Engineer: Here is the starting design, an 81-residue minibinder: MKLKEILEKLDEYDTPEEKAEELRKIAKENGYGFYVPGGIEKVVLDEELSEYIEVEVYGDEEDAIKVFLALFEFFKELLKQ

Its target is 2-dehydro-3-deoxy-phosphogluconate aldolase from Gammaproteobacteria: MKNWKTSAESILTTGPVVPVIVVKKLEHAVPMAKALVAGGVRVLEVTLRTECAVDAIRAIAKEVPEAIVGAGTVLNPQQLAEVTEAGAQFAISPGLTEPLLKAATEGIIPLIPGISTVSELMLGMDYGLKEFKFFPAEANGGVKALQAIAGPFSQVRFCPTGGYFSG

Backbone model:
């Protein structure tokens, strides 16, 4: 994607794991991020499920520059813009819509959207995306279902969130 | 087994490798799971602590252990209140 400052592939391959984190109190964001980085876990997905989530992303981006903080549960263009402004270096969504895909192609950070079906995958590919999340993986049939979907689409990569799928 | 008890037991060991081995043993003895088919693996926490943080790890047992041990000191500080 030409506008993206960093590729989705580069972010997803930086470390061995990307934890998905719900920050319930803002004061925990920076200490937690520092602990994770000190332990070798640099890529952090902070979900938008709490009122302090965007402030947590901003605090981590500012105070823990060694961390690669991104936003999870990004649902729409407004949220994508908000987390980008806060300093998120990537965005994860549970699914995809054309408004979100369009906003991602016009934005500066990578989007890694979830898909459950071949049609959703094809829609994401129409917008030029190459990295996807199979979500929710177990409910959709797990590794076997993903392998069946992925067979026709050798040019795309799947991660369950936070890395390449290794099944 | 409560998170506080797990942290106290791990504190008996000096190295990350020793803590990791003990954590694997605790998980096995208490029926904790670090792997879910389809690439979903969760760090199992005491439900009371889920009110403070939630951390999900998608990967294998070693990825979940790595995240838990990275957070070891953070968890200890969190529980001092």
């Amino acid at each position: 994607m030409k506008n993206w400052k960093t590729s989705a592939e580069s972010i997803l391959t930086t470390g061995p794991v990307v934890p998905v984190i719900v920050v319930k109190k803002l004061e925990h964001a920076v200490p937690m991020a520092k602990a994770l980085v000190a332990g070798g876990v640099r890529v952090l997905e902070v979900t938008l499920r709490t009122e302090c989530a965007v402030d947590a992303i901003r605090a981590i981006a500012k105070e823990v520059p060694e961390a690669i903080v991104g936003a999870g549960t990004v649902l729409n263009p407004q949220q994508l813009a908000e987390v980008t402004e806060a300093g998120a270096q990537f965005a994860i969504s549970p699914g995809l819509t054309e408004p979100l895909l369009k906003a991602a192609t016009e934005g500066i950070i990578p989007l890694i959207p979830g898909i459950s079906t071949v049609s959703e995958l094809m829609l994401g590919m129409d917008y030029g995306l190459k990295e996807f999340k199979f979500f929710p993986a177990e409910a959709n049939g797990g590794v076997k279902a993903l392998q069946a979907i992925a067979g026709p689409f050798s040019q795309v990569r799947f991660c369950p969130t936070g890395g390449y799928f290794s099944g | 087994m409560k998170l506080k008890e797990i942290l106290e037991k791990l504190d008996e060991y000096d190295t990350p490798e020793e803590k990791a081995e003990e954590l694997r043993k605790i998980a096995k003895e208490n029926g904790y799971g670090f792997y879910v088919p389809g690439g979903i693996e969760k760090v199992v926490l005491d439900e009371e602590l889920s009110e403070y943080i939630e951390v999900e790890v998608y990967g294998d047992e070693e990825d979940a252990i790595k995240v838990f041990l990275a957070l070891f000191e953070f968890f200890k500080e969190l529980l001092k209140q």

How does the binder sit?

Analyst: Its second strand pairs with a target strand, with E54 and E56 making backbone hydrogen bonds to target V22 and V20. Its fourth helix lays V67, A70, L71 and F74 across a hydrophobic surface including target V17, P19, M32 and L36. All structures and binding changes here are computed predictions, not measurements.

Engineer: How does a binder with V36E and S50A fare against the start?

Analyst: About equally, by prediction, so the start stays. Binder position 36 has no steady contact either way, and alanine keeps serine's backbone hydrogen bond to target K24, suggesting the hydroxyl is dispensable.

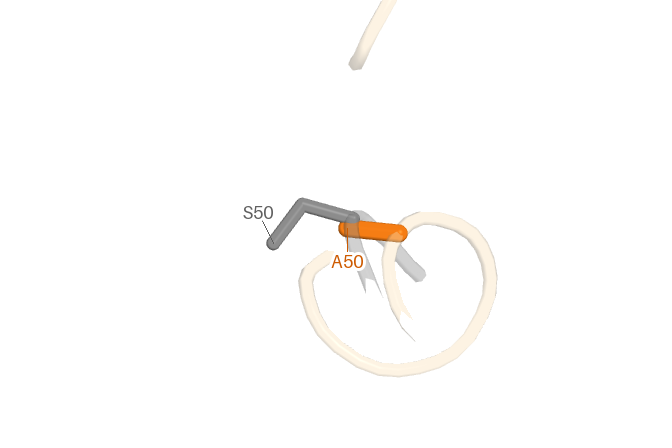
S50A, with no target residue near enough to draw; close-ups show old side chains gray, new ones orange and target residues blue. These views use one predicted model apiece and draw its polar contacts as dashes; a bond that most other predictions lack is treated as absent in the text.

Engineer: Is combining P37Y, S50Q and V67W neutral?

Analyst: No, it's predicted to be severely detrimental, and no reliable pose emerges. Tryptophan may be too bulky where valine rests against target V17 and P19, though the other mutations could contribute.

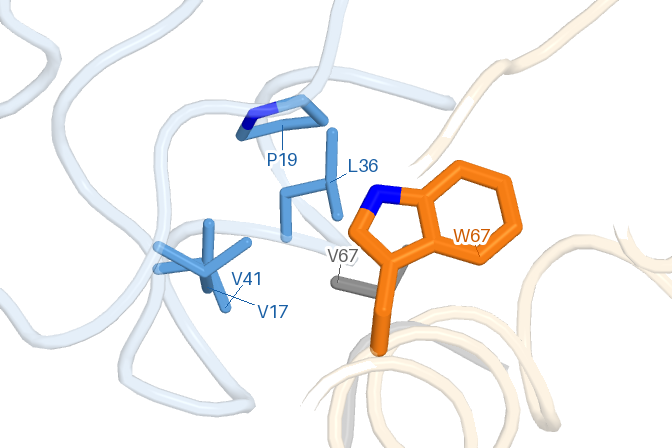
V67W beside target V17, P19, L36 and V41.

Engineer: What's the verdict on E54Q with Y58V?

Analyst: No real change in predicted binding, so neither is kept. Glutamine loses the salt bridge to target K24 but preserves packing and strand pairing. Valine trades target V20 for T161, G162 and Y164, perhaps an even exchange.

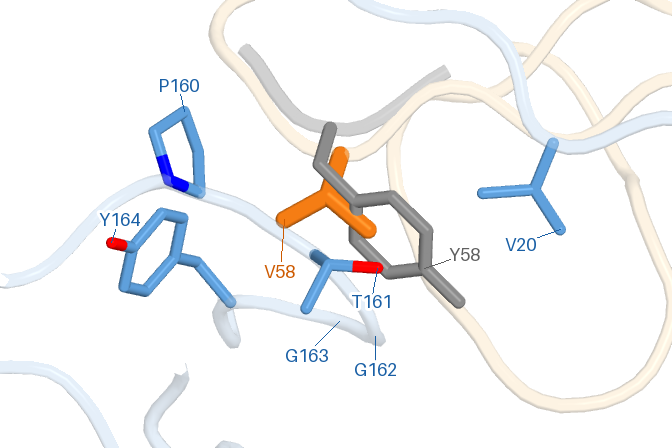
Y58V with target V20 and P160 through Y164.

Engineer: How do Y32D, Y52K and E56S fare together?

Analyst: Better in the model, making this the best design so far. Tyrosine 52 only grazes the target, whereas lysine pairs backbones with target K24 and lies against K25 and H28, plausibly extending the strand pairing. Serine retains the bond to target V20, and binder position 32 stays out of contact. No mutation earns sole credit.

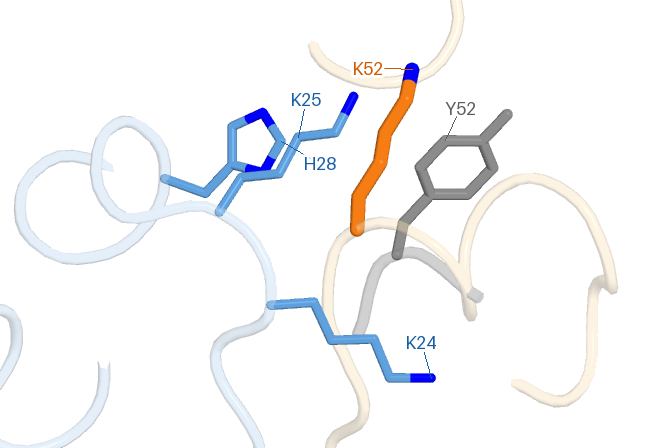
Y52K beside target K24, K25 and H28.

Engineer: Is adding G38E, E54A, S56E and A70S neutral?

Analyst: No, it's predicted to be detrimental. Alanine 54 gives up both packing and the salt bridge with target K24, while the more polar serine 70 loses target G39. The strand's backbone bonds survive, so thinner side-chain contact may be responsible.

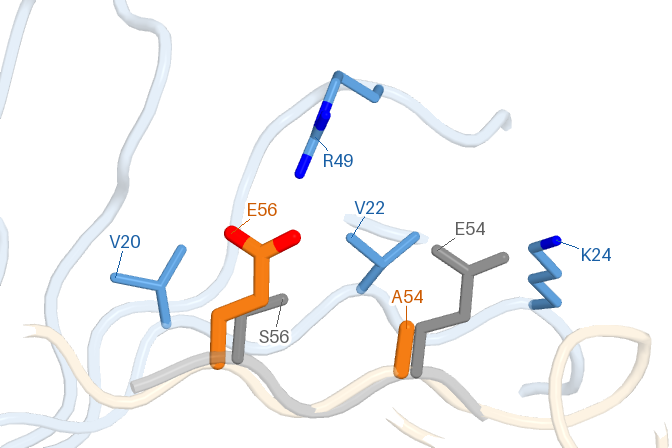
E54A and S56E with target V20, V22, K24 and R49.

Engineer: What's the verdict on Y58W with F74K?

Analyst: Very unfavorable: much weaker predicted binding, with no dependable pose. Lysine puts a charge where phenylalanine covers nonpolar target P31 and M32, and tryptophan adds bulk near target V20. Either could disrupt the fit.

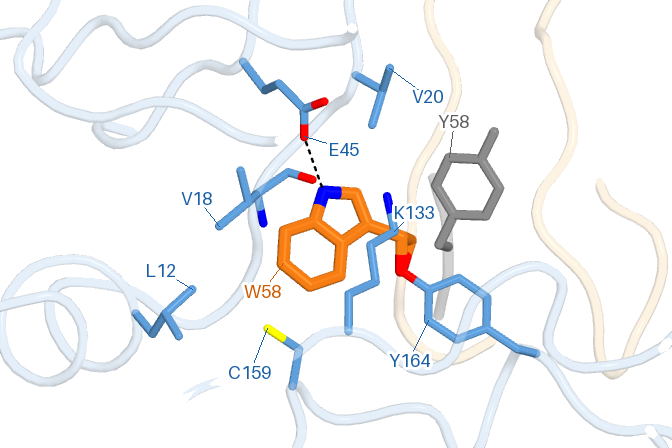
Y58W amid target residues including V18, V20, K133 and Y164.

Engineer: How does the variant with V36E, G39D, I53L and K66I compare?

Analyst: It's predicted to fare better and becomes the best design so far. Where the binder's glycine has no steady contact, aspartate reaches target P136, A137 and E138, hydrogen-bonding to the E138 backbone. Isoleucine 66 keeps target P16 and swaps V41 for V17, while leucine 53 keeps target M32 but loses I21. The new loop anchor and a hydrophobic side chain on a hydrophobic patch may both help.

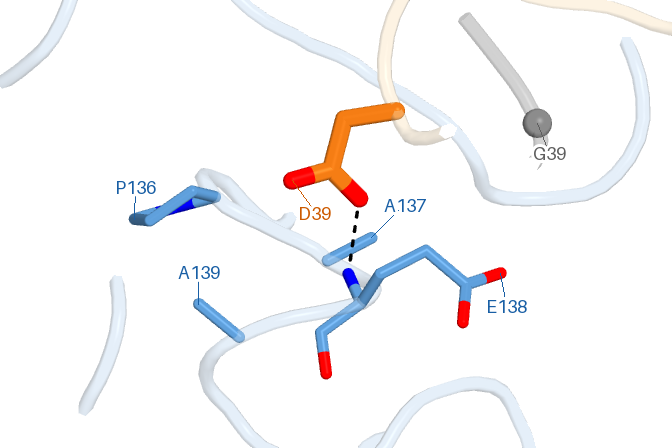
G39D near target P136 through A139, with the old binder laid onto the new pose.

Engineer: Is I40F with L71W a neutral change?

Analyst: No, modelled binding is far weaker. Tryptophan reaches beyond target L36 to I21, M32 and A35, but phenylalanine loses isoleucine's contact with target V20, and binder D39 leaves target P136 and A137. Extra helix contact apparently cannot offset a loosened loop, or itself strains the fit.

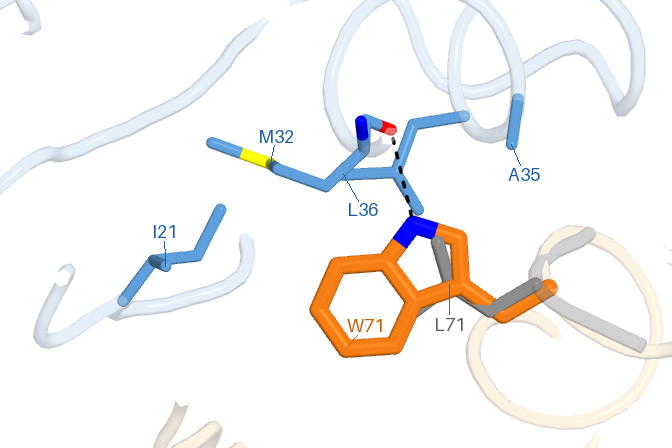
L71W with target I21, M32, A35 and L36.

Engineer: What's the verdict on D39E, K52Y, L53I and S56E?

Analyst: Unfavorable: weaker predicted binding. Glutamate 39 loses aspartate's hold on the target loop despite having the same charge, suggesting that length matters. The other mutations, all reversions, keep their contacts, and isoleucine regains target I21.

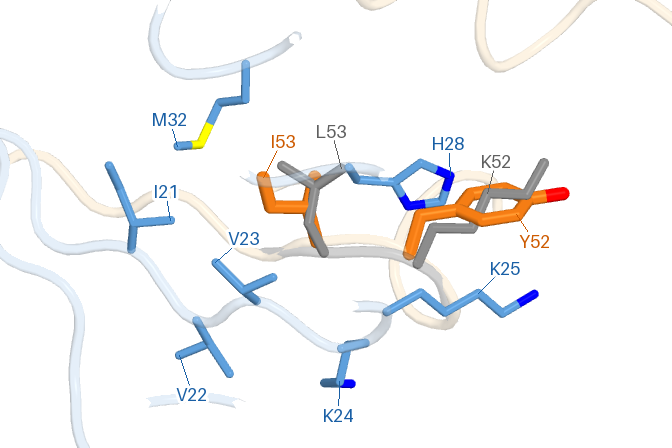
K52Y and L53I with target I21 through K25, H28 and M32.

Engineer: How do I40T, K52G, S56K and Y58H fare?

Analyst: Worse, by prediction. Threonine exchanges packing against target V20 for a backbone bond to E138, while binder D39 loses its own bond there. Glycine sheds the packing against target K25 and H28, and lysine 56 may be repelled by nearby target R49. Histidine still touches target V20.

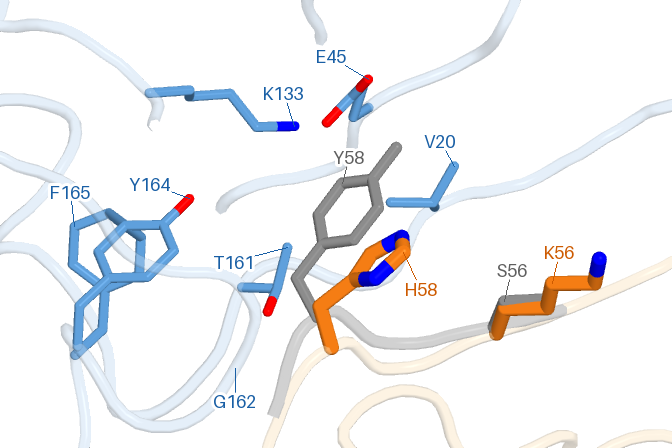
Y58H and S56K with target residues including V20, K133, T161 and Y164.

Engineer: Is V43I with V44N neutral?

Analyst: No, it's predicted to be beneficial, and both mutations join the best design so far. Neither position steadily touches the target before or after. Elsewhere, binder Y58 gains target T161 and binder D39 loses target A137, but the contacts don't explain the gain.

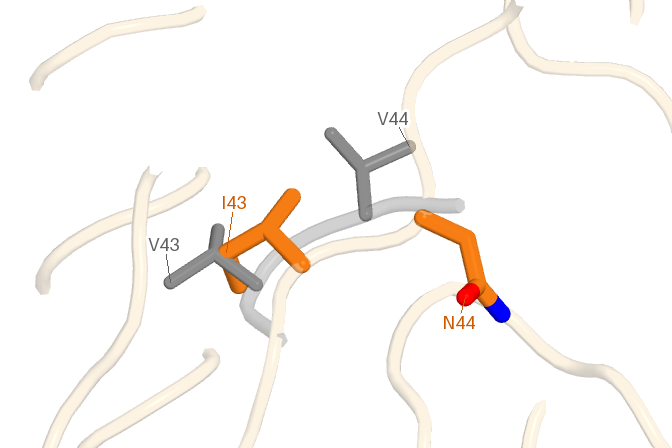
V43I and V44N, with no target residue near enough to draw.

Engineer: What's the verdict on E54V, V55Y and L71A?

Analyst: Much weaker predicted binding. Alanine scarcely reaches target L36, which leucine covers, and valine cannot form the salt bridge to target K24. Tyrosine still meets target I21, but the pose shifts, possibly because the strand gains bulk while the helix loses it.

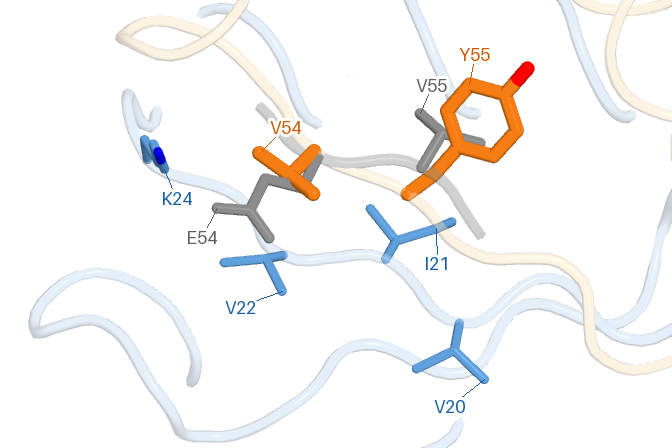
E54V and V55Y with target V20, I21, V22 and K24.

Engineer: How do S50P, K52E, E54A and S56E fare?

Analyst: Far worse in the model. Glutamates 52 and 56 gain salt bridges to target K25 and R49. However, binder position 52 loses its backbone pairing, and alanine lets go of target K24. New charge pairs seem a poor substitute for those contacts.

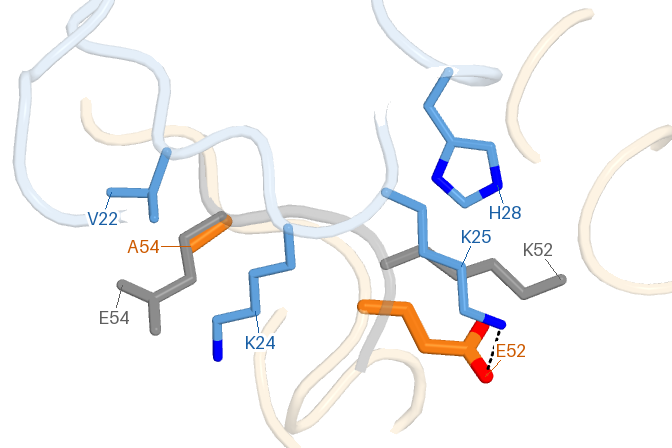
K52E and E54A with target V22, K24, K25 and H28.

Engineer: Are D39I, E54D and L78F neutral together?

Analyst: No, they're predicted to be strongly detrimental. Isoleucine abandons target E138, plausibly because its side chain cannot hydrogen-bond. The shorter aspartate 54 retains the salt bridge to target K24 but not the packing. Phenylalanine meets target H28 as leucine does.

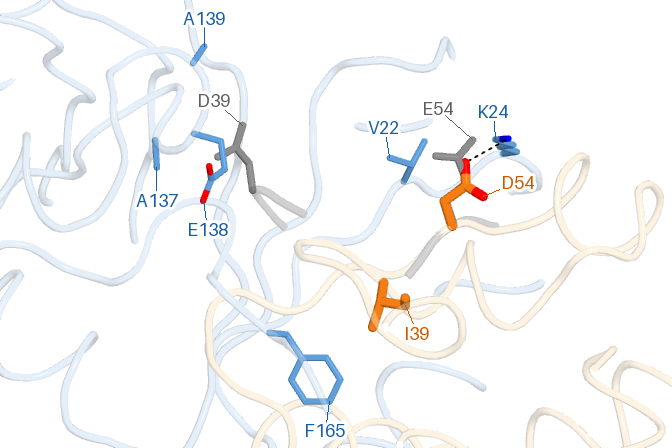
E54D and D39I with target residues including V22, K24, A137 and E138.

Engineer: What's the verdict on L53I, D63Q, A70L and Q81R?

Analyst: Very unfavorable for predicted binding. Glutamine adds a hydrogen bond to the target P16 backbone and leucine 70 reaches target V41, yet binder I66 loses target P16 and V17. Larger side chains may prop the helix away from that surface.

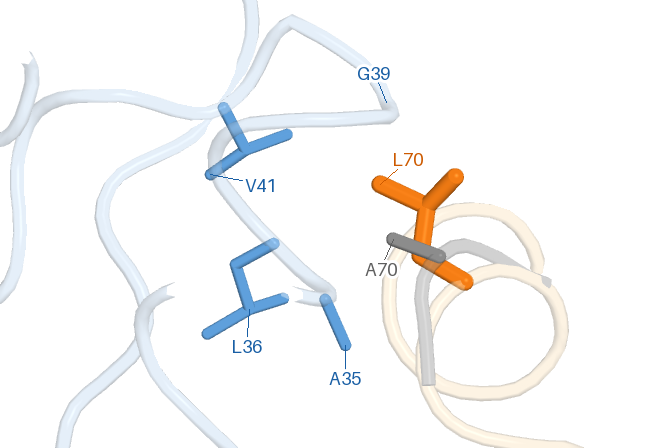
A70L with target A35, L36, G39 and V41.

Engineer: How do K52S, V55L, Y58S and V67A fare?

Analyst: They're expected to bind more weakly. Serine 52 keeps the backbone pairing and adds a hydrogen bond to target H28. But leucine only brushes target I21, serine 58 loses target V20 and T161, and alanine loses target V17 and P19. Reduced hydrophobic packing is a likely cause.

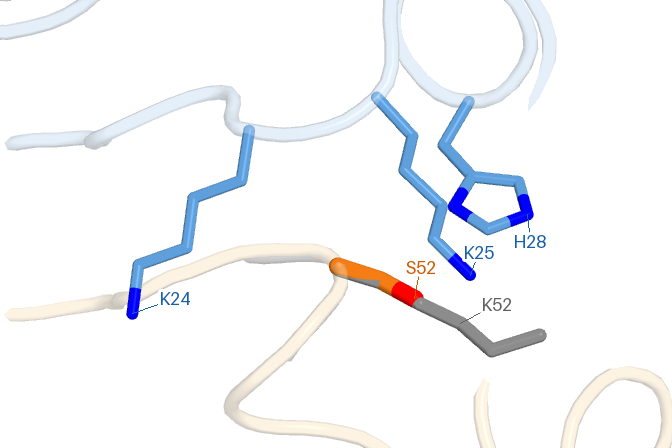
K52S beside target K24, K25 and H28.

Engineer: Which design comes out best overall?

Analyst: The one carrying Y32D, V36E, G39D, V43I, V44N, Y52K, I53L, E56S and K66I. Its modelled interface is confident, and it is predicted to bind far better than the start: MKLKEILEKLDEYDTPEEKAEELRKIAKENGDGFYEPGDIEKINLDEELSEKLEVSVYGDEEDAIIVFLALFEFFKELLKQ

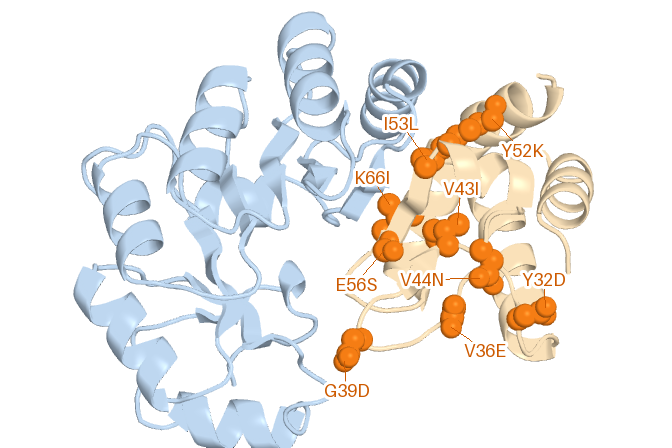
The final complex, with the target pale blue, the binder pale orange and side chains that differ from the start as orange spheres.

Engineer: So what does this target want from a binder?

Analyst: The predictions favor backbone pairing from binder positions 52, 54 and 56 along target V20 to K25, with V55 against target I21. Lysine at binder position 52 and serine at 56 suit this arrangement. At 54, glutamate or glutamine serves, so the salt bridge looks optional.

They also favor a closely fitted hydrophobic helix: I66 and V67 over target P16, V17 and P19, small A70 and medium-sized L71 against target L36, aromatic F74 over target P31 and M32, and L78 beside target H28. In the binder's loops, short, polar D39 holds the target E138 backbone, I40 covers target V20, and position 58 accepts tyrosine or valine.

They disfavor resizing the helix's contact residues, putting a charge on its nonpolar face or detaching the binder's D39 loop, even when new contacts appear elsewhere. Because the mutations come in groups, each single-position preference remains an inference.